Student: The target is a cupin type-2 domain-containing protein from unclassified Candidatus Saccharibacteria, possibly just one domain of it. Its site combines helices, largely hydrophobic strands and neighbouring loops. The binder is a 79-residue minibinder.

Target sequence: MDELIKAWQNYVDNLDDWQAVVKGVVPKQTQCGPVYEPPSPLPERTETFAVSDMRDVQVAYPHYHKNGETEIYFIIQGSGLTVVGGEEIPIQKGSTVVTPPDTTHFTIPEEDLVMVVINTPSFNAANIVEPHGTDPKVKFDKAQYERLKP

Starting binder: DDDDEEEMLEEAERIYDAIKKSDDPELIAENKAKLLEIAENGSPVVPFRVFAFLLELRAKEEQKKRGSNSAFKFNFSSR

The two are predicted to dock like this:
Amino acid sequence: MDELIKAWQNYVDNLDDWQAVVKGVVPKQTQCGPVYEPPSPLPERTETFAVSDMRDVQVAYPHYHKNGETEIYFIIQGSGLTVVGGEEIPIQKGSTVVTPPDTTHFTIPEEDLVMVVINTPSFNAANIVEPHGTDPKVKFDKAQYERLKP
Amino acid sequence: DDDDEEEMLEEAERIYDAIKKSDDPELIAENKAKLLEIAENGSPVVPFRVFAFLLELRAKEEQKKRGSNSAFKFNFSSR
């Protein structure tokens, strides 16, 4: 178990070019930058796997996912700050962050941030909700966001 | 060799799907070993995908232990 994690960390530490792992994938342009989602041959697969290139992103705007969608970040390059349900979480290469459903989060990249993003169940744009103001039901503090955004 | 890579990725996805659908600890352990074997014999894309599957599995295990909708961070590197 921990040996698998060490092997993964060693693999990522020796990966010269993350773009090689998404070679041939046409990225989708999003408010969080280009997102590379390699196709899956299994139509019944219940999660999505993507690489999010946030190197030219100043802030990923606050939003949450409904309908039970959990979002997992694994940082493969760079650094930043991700704020999840009001908790300020510094992230760097090797960090993993789990964001539960109905939990507002936003990210402020600092140093050429690139991450793996896994959504389980699979990502569905219809599940994304942008809160308008402070809302404790989805753990969003607008004053916090206004202080932290660049 | 791109065709070999695609076949290895398809096999890895089938094995991971079998892990997700099973509650049998022996079958899960066997299939994790098969995923590791695939990761050792592939181009850089193959181990990347395999380890992303294992990352999801580990994150779900951590989420169950916490038994909540709390956000959390963990590092896979030990020290």

Tutor: All structures and binding effects here are predicted, not measured. The binder lays its third helix across the site, its first helix beside the loop around target Pro41, and a short strand along target Thr96 and Val98. Each step mutates the template, meaning the best design so far.

Student: Is E10K+E13H expected to keep, gain or lose binding?

Tutor: Likely to keep it, so the template stays. In the first helix, Lys10 still rests on target Pro41. His13 touches target Leu42 but gives up the glutamate's hydrogen bond to Ser40 and salt bridge to Arg45, suggesting those links are dispensable.

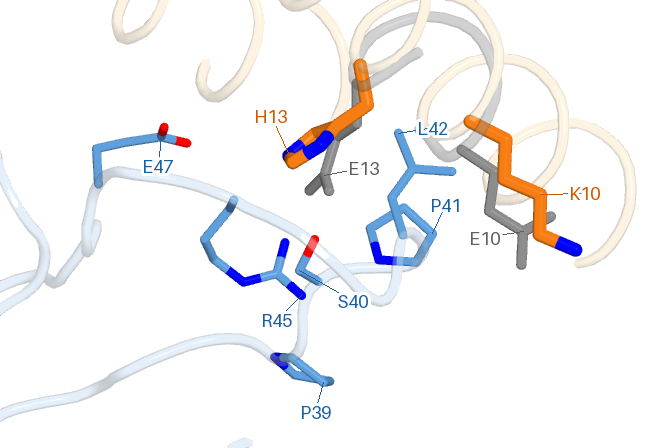
E10K+E13H near target Pro41, Leu42 and Arg45, with old side chains gray, new ones orange and target residues blue. Each close-up shows one of several predicted models, with close polar atoms joined by dashes; only those that persist from model to model count as bonds in the text.

Student: Is complex formation favoured or disfavoured by F51Y+F72L?

Tutor: Neither, by prediction, and the template stands. Tyr51, in the third helix, keeps phenylalanine's contacts with target Ala7, Trp8 and Tyr11. Leu72 retains the strand's pairing with target Val98, which uses backbone atoms and need not require a ring.

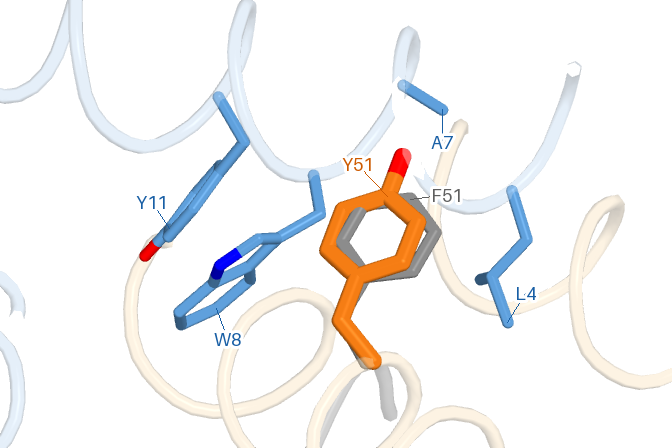
F51Y beside target Ala7, Trp8 and Tyr11.

Student: Rate P44L+L55P+F72Y: helps, hurts, or neutral?

Tutor: It is predicted to hurt badly and is dropped. No reliable pose emerges. Previously, binder Pro44 hydrogen-bonded through its backbone to target Tyr11, Leu55 lay against Phe74 and Thr96, and Phe72 paired with Val98. Proline at 55 could disrupt the third helix, though no mutation is isolated.

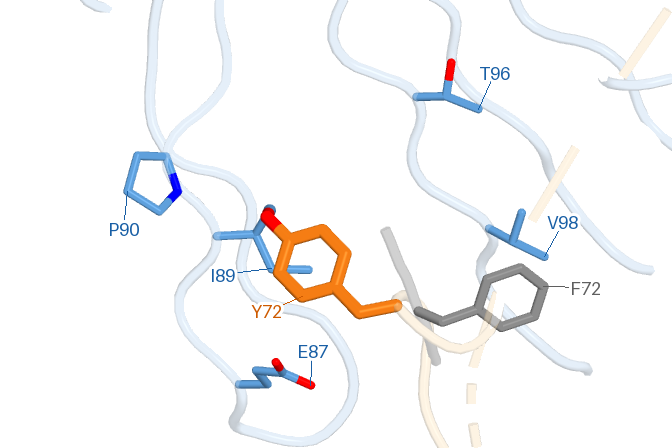
F72Y with target Ile89, Thr96 and Val98.

Student: Should F48V+F51L keep, gain or lose binding?

Tutor: Likely to keep it, with no change of template. Binder Phe48 fills a hydrophobic pocket including target Trp8, Tyr11, Val21, Phe49 and Val116; valine reaches only Tyr11 and Val21. Leu51 preserves its predecessor's contacts. The contacts don't explain why so much lost packing costs so little.

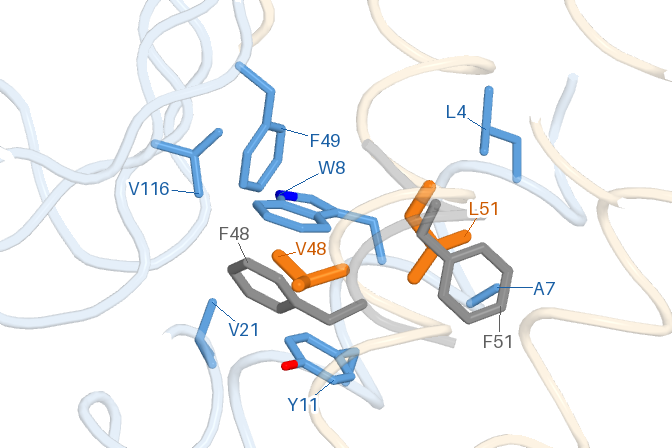
F48V+F51L among target Trp8, Tyr11, Val21 and Phe49.

Student: Does L36I favour the complex?

Tutor: Formation is predicted to be unaffected, so leucine stays. Either side chain offers target Leu4 a similar hydrophobic surface from the second helix.

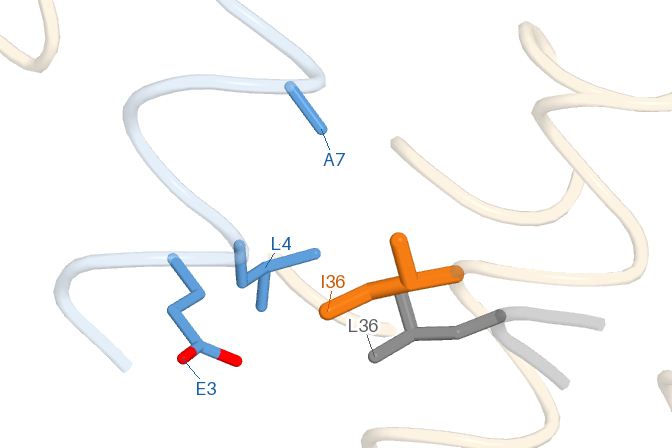
L36I next to target Leu4 and Ala7.

Student: How would you rate F48Y+K73N+F76Y?

Tutor: Neutral in the prediction, and not adopted. Tyr48 keeps part of the pocket, including target Tyr11 and Val116. Asn73, on the strand, trades a hydrogen bond to target Pro90's backbone for contact with Val97. Tyr76, in the tail, still meets target Ile5.

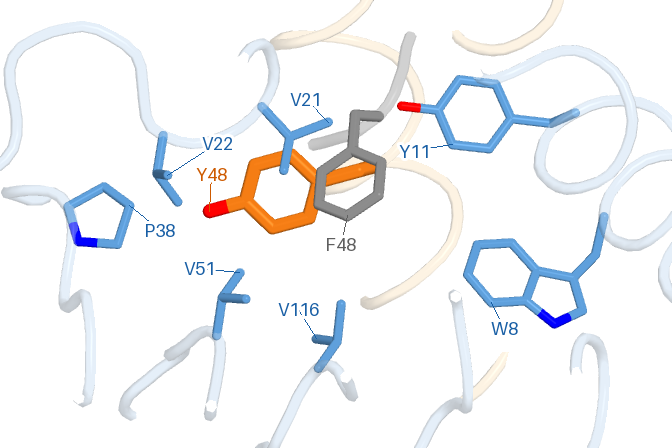
F48Y among target Trp8, Tyr11, Val21 and Val116.

Student: What is expected of binding with A59V?

Tutor: A likely gain, making this the template. Alanine in the third helix touched target Ile72; valine also reaches Val98. Its extra methyl groups probably fill spare room against these hydrophobic strands.

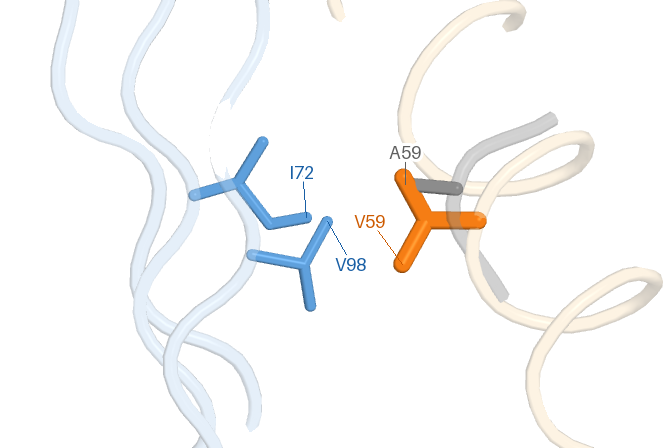
A59V facing target Ile72 and Val98.

Student: Is the complex favoured or disfavoured by E13A+P47V+E56D?

Tutor: Favoured, as modelled, and all are carried forward. Ala13 loses the hydrogen bond to target Ser40 but still covers Pro41 and Leu42, while binder Asp17 gains a salt bridge to Arg45. In the third helix, Val47 keeps contact with target Tyr11. Asp56 touches target Thr120 without the former hydrogen bond and remains near the like-charged Glu47. The credit cannot be divided.

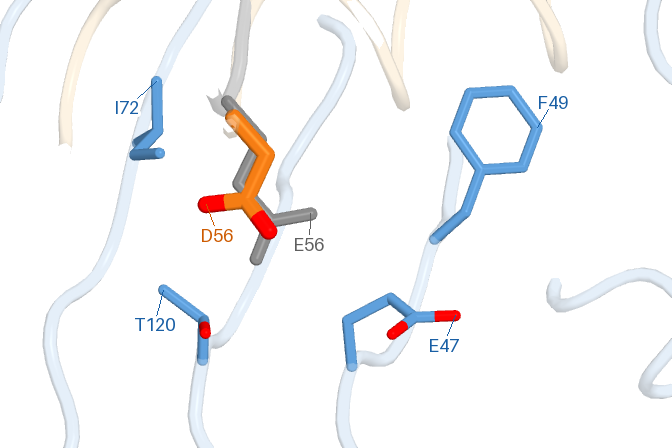
E56D near target Glu47 and Thr120.

Student: Does V45D help, hurt, or neither?

Tutor: It is predicted to hurt greatly, so valine stays. Aspartate, early in the third helix, still touches target Val21, but presumably pays to shed water beside a hydrophobic partner. Binder Asp17 also loses its bridge to Arg45.

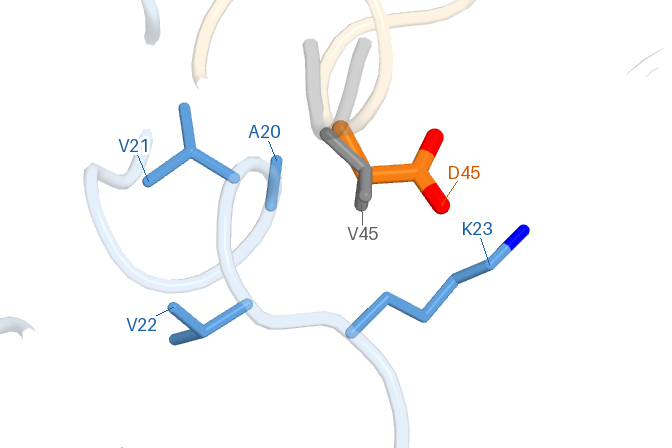
V45D beside target Ala20 and Val21.

Student: Would Q63R+F76P keep, gain or lose binding?

Tutor: Likely to gain it, and this becomes the template. Binder Gln63 only grazed target Thr70, whereas the longer arginine hydrogen-bonds to it. Position 76 leaves target Met1, Asp2 and Ile5 to settle, as proline, on Gly94. Either change could be responsible.

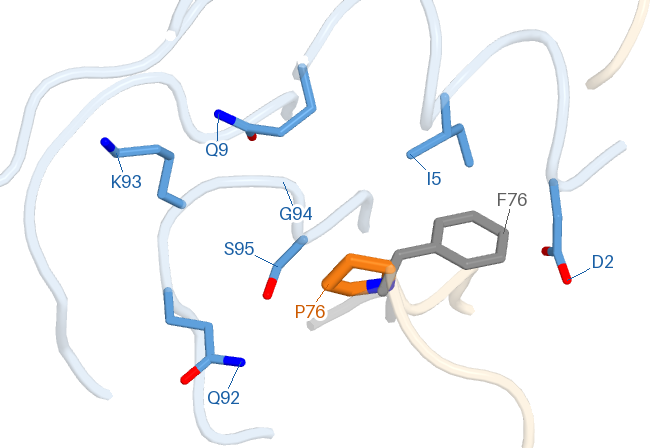
F76P with target Asp2, Ile5 and Gly94.

Student: Is formation favoured by F51M?

Tutor: Disfavoured in the prediction, so phenylalanine remains. Its ring lay against target Leu4, Ala7 and Trp8, while methionine meets Trp8 and Tyr11. Tyrosine and leucine both kept Ala7 in earlier combinations, so a ring or branched chain may fit this helix face better than a slender, flexible one.

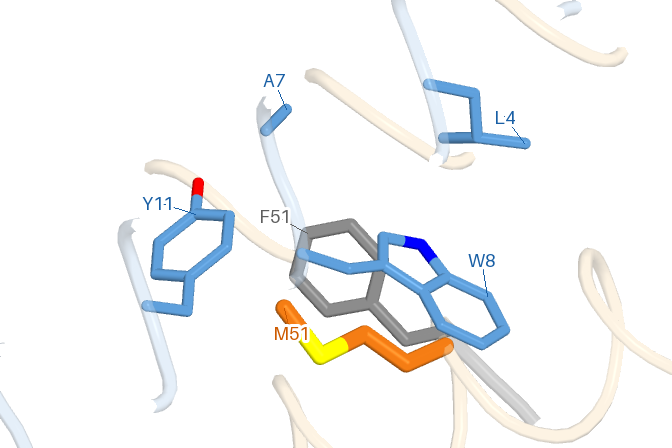
F51M among target Leu4, Ala7, Trp8 and Tyr11.

Student: Rate V47K+L57T+R63K.

Tutor: Predicted to hurt, and discarded. Lys47 still touches target Tyr11, and Lys63 keeps the hydrogen bond to Thr70. Position 57 has no lasting target contact either way. Binder Phe48 slips off Tyr11 and Val12, perhaps disturbed by the neighbouring charge, but the cause is unresolved.

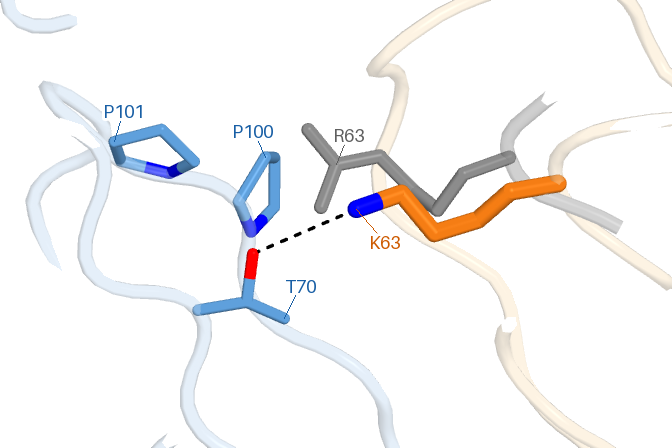
R63K near target Thr70 and Pro100.

Student: Is E6M+S68P+N75I expected to keep, gain or lose binding?

Tutor: Likely to gain it, and the template takes them all. Met6 merely brushes the target's Pro39 to Pro41 stretch, which glutamate did not steadily reach. Loop residues Pro68 and Ile75 make no persistent contact, though Asn75 grazed target Asp2 and Ser95. Elsewhere, binder Lys73 gains a salt bridge to Glu87. The benefit may be indirect, perhaps through a stiffer loop.

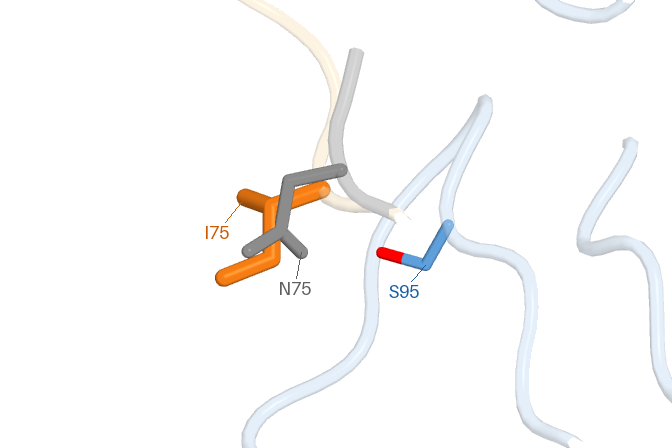
N75I near target Ser95.

Student: Does A13H+I75N favour or disfavour the complex?

Tutor: The prediction disfavours it, so neither is kept. His13 adds a hydrogen bond to target Leu42's backbone, but binder Asp17 loses its bridge to Arg45. The restored Asn75 finds no stable partner. Histidine was tolerated in place of glutamate, before that bridge formed, so its effect may depend on context.

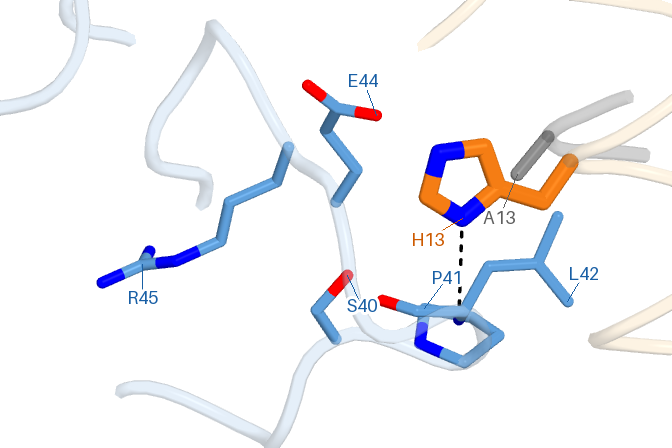
A13H beside target Pro41, Leu42 and Arg45.

Student: And V47K+F53K: helps, hurts, or neutral?

Tutor: It hurts severely in the prediction, and the template holds. Lys47 again touches target Tyr11. Position 53, also in the third helix, shifts from target Glu47 to Phe49, putting another charge beside an aromatic ring, and binder Asp17's bridge disappears. Both variants with Lys47 fare worse, though neither tests it alone.

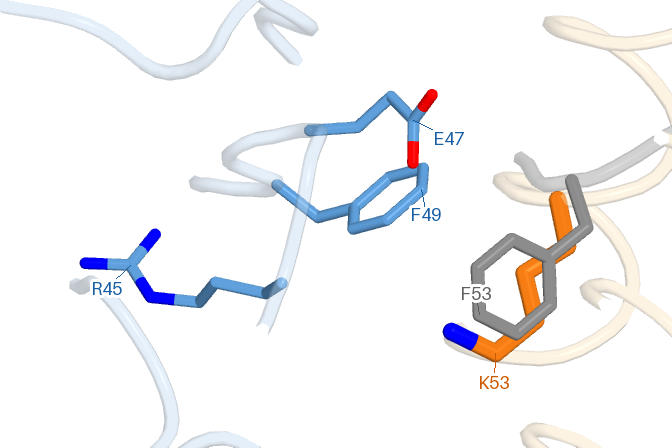
F53K near target Arg45, Glu47 and Phe49.

Student: What should A13H+F48M+A52V do to binding?

Tutor: A large loss is likely, so it is set aside. His13 hydrogen-bonds to target Arg45, which again parts from binder Asp17. Met48 loses target Trp8, Tyr11 and other pocket walls, while Val52 meets Phe49 and Ile118, as alanine did. Since valine at 48 was tolerated earlier, lost packing alone is an incomplete explanation; crowding at 52 might contribute.

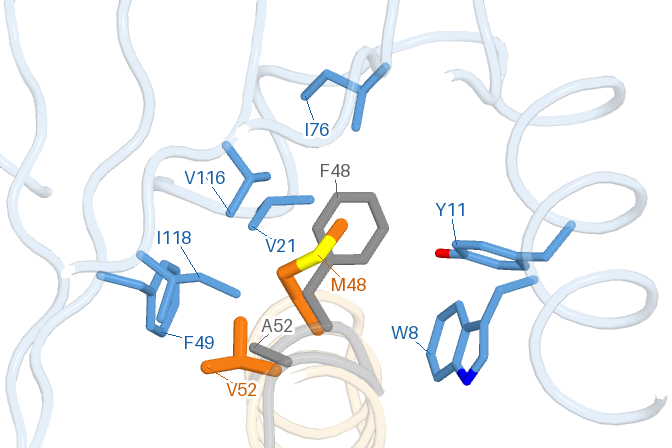
F48M+A52V among target Trp8, Tyr11, Phe49 and Ile118.

Student: Is complex formation favoured by D17Q+R49L+F72I?

Tutor: Disfavoured, as computed, and not carried forward. Gln17 touches target Leu42 but, being uncharged, cannot form a salt bridge with Arg45. Leu49 keeps arginine's contacts with target Pro41 and Phe49, and Ile72 still pairs with Val98. The missing bridge is a plausible cause, though unproven.

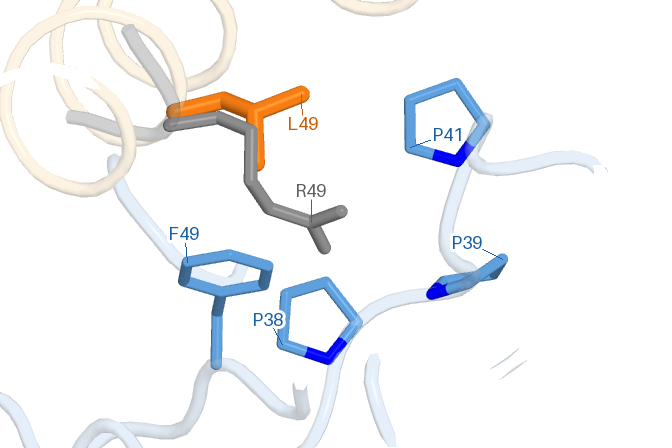
R49L beside target Pro41 and Phe49.

Student: Which design is best overall?

Tutor: The template carrying E6M+E13A+P47V+E56D+A59V+Q63R+S68P+N75I+F76P. It is predicted to bind far better than the start, with a confidently modelled interface.

Final binder: DDDDEMEMLEEAARIYDAIKKSDDPELIAENKAKLLEIAENGSPVVVFRVFAFLLDLRVKEERKKRGPNSAFKFIPSSR

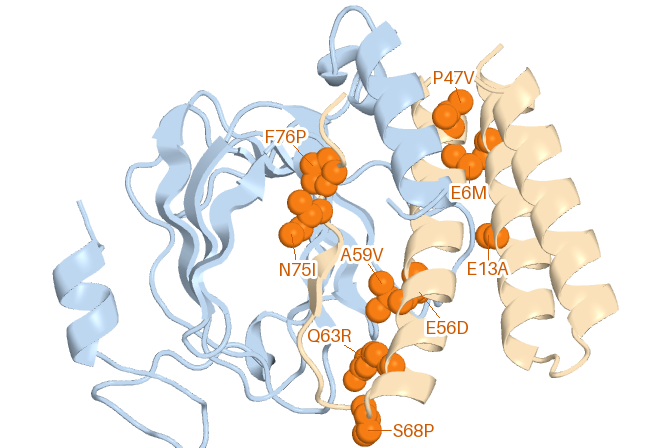
The final complex, with the target pale blue, the binder pale orange and side chains that differ from the start as orange spheres.

Student: What does this target want from a binder?

Tutor: The predictions favour a hydrophobic face on the third helix. Binder Phe48 occupies the pocket around target Trp8 and Phe49, although valine and tyrosine were tolerated in combinations. Phe51 and Leu55 cover the helix bearing target Leu4 and Trp8. The clearest individual preferences are valine over alanine at 59, valine over aspartate at 45, and phenylalanine over methionine at 51.

Alongside, the binder's strand pairs its backbone at 72 and 74 with target Val98 and Thr96. At the edges, the favoured design has a small residue at 13, Asp17 facing target Arg45, Arg63 reaching Thr70, Lys73 facing Glu87 and Pro76 on Gly94, though none was tested alone.

The predictions argue against a negative charge at 45 and methionine at 51. Less certainly, they discourage lysine at 47 or 53, proline at 55, and changes that break Asp17's salt bridge.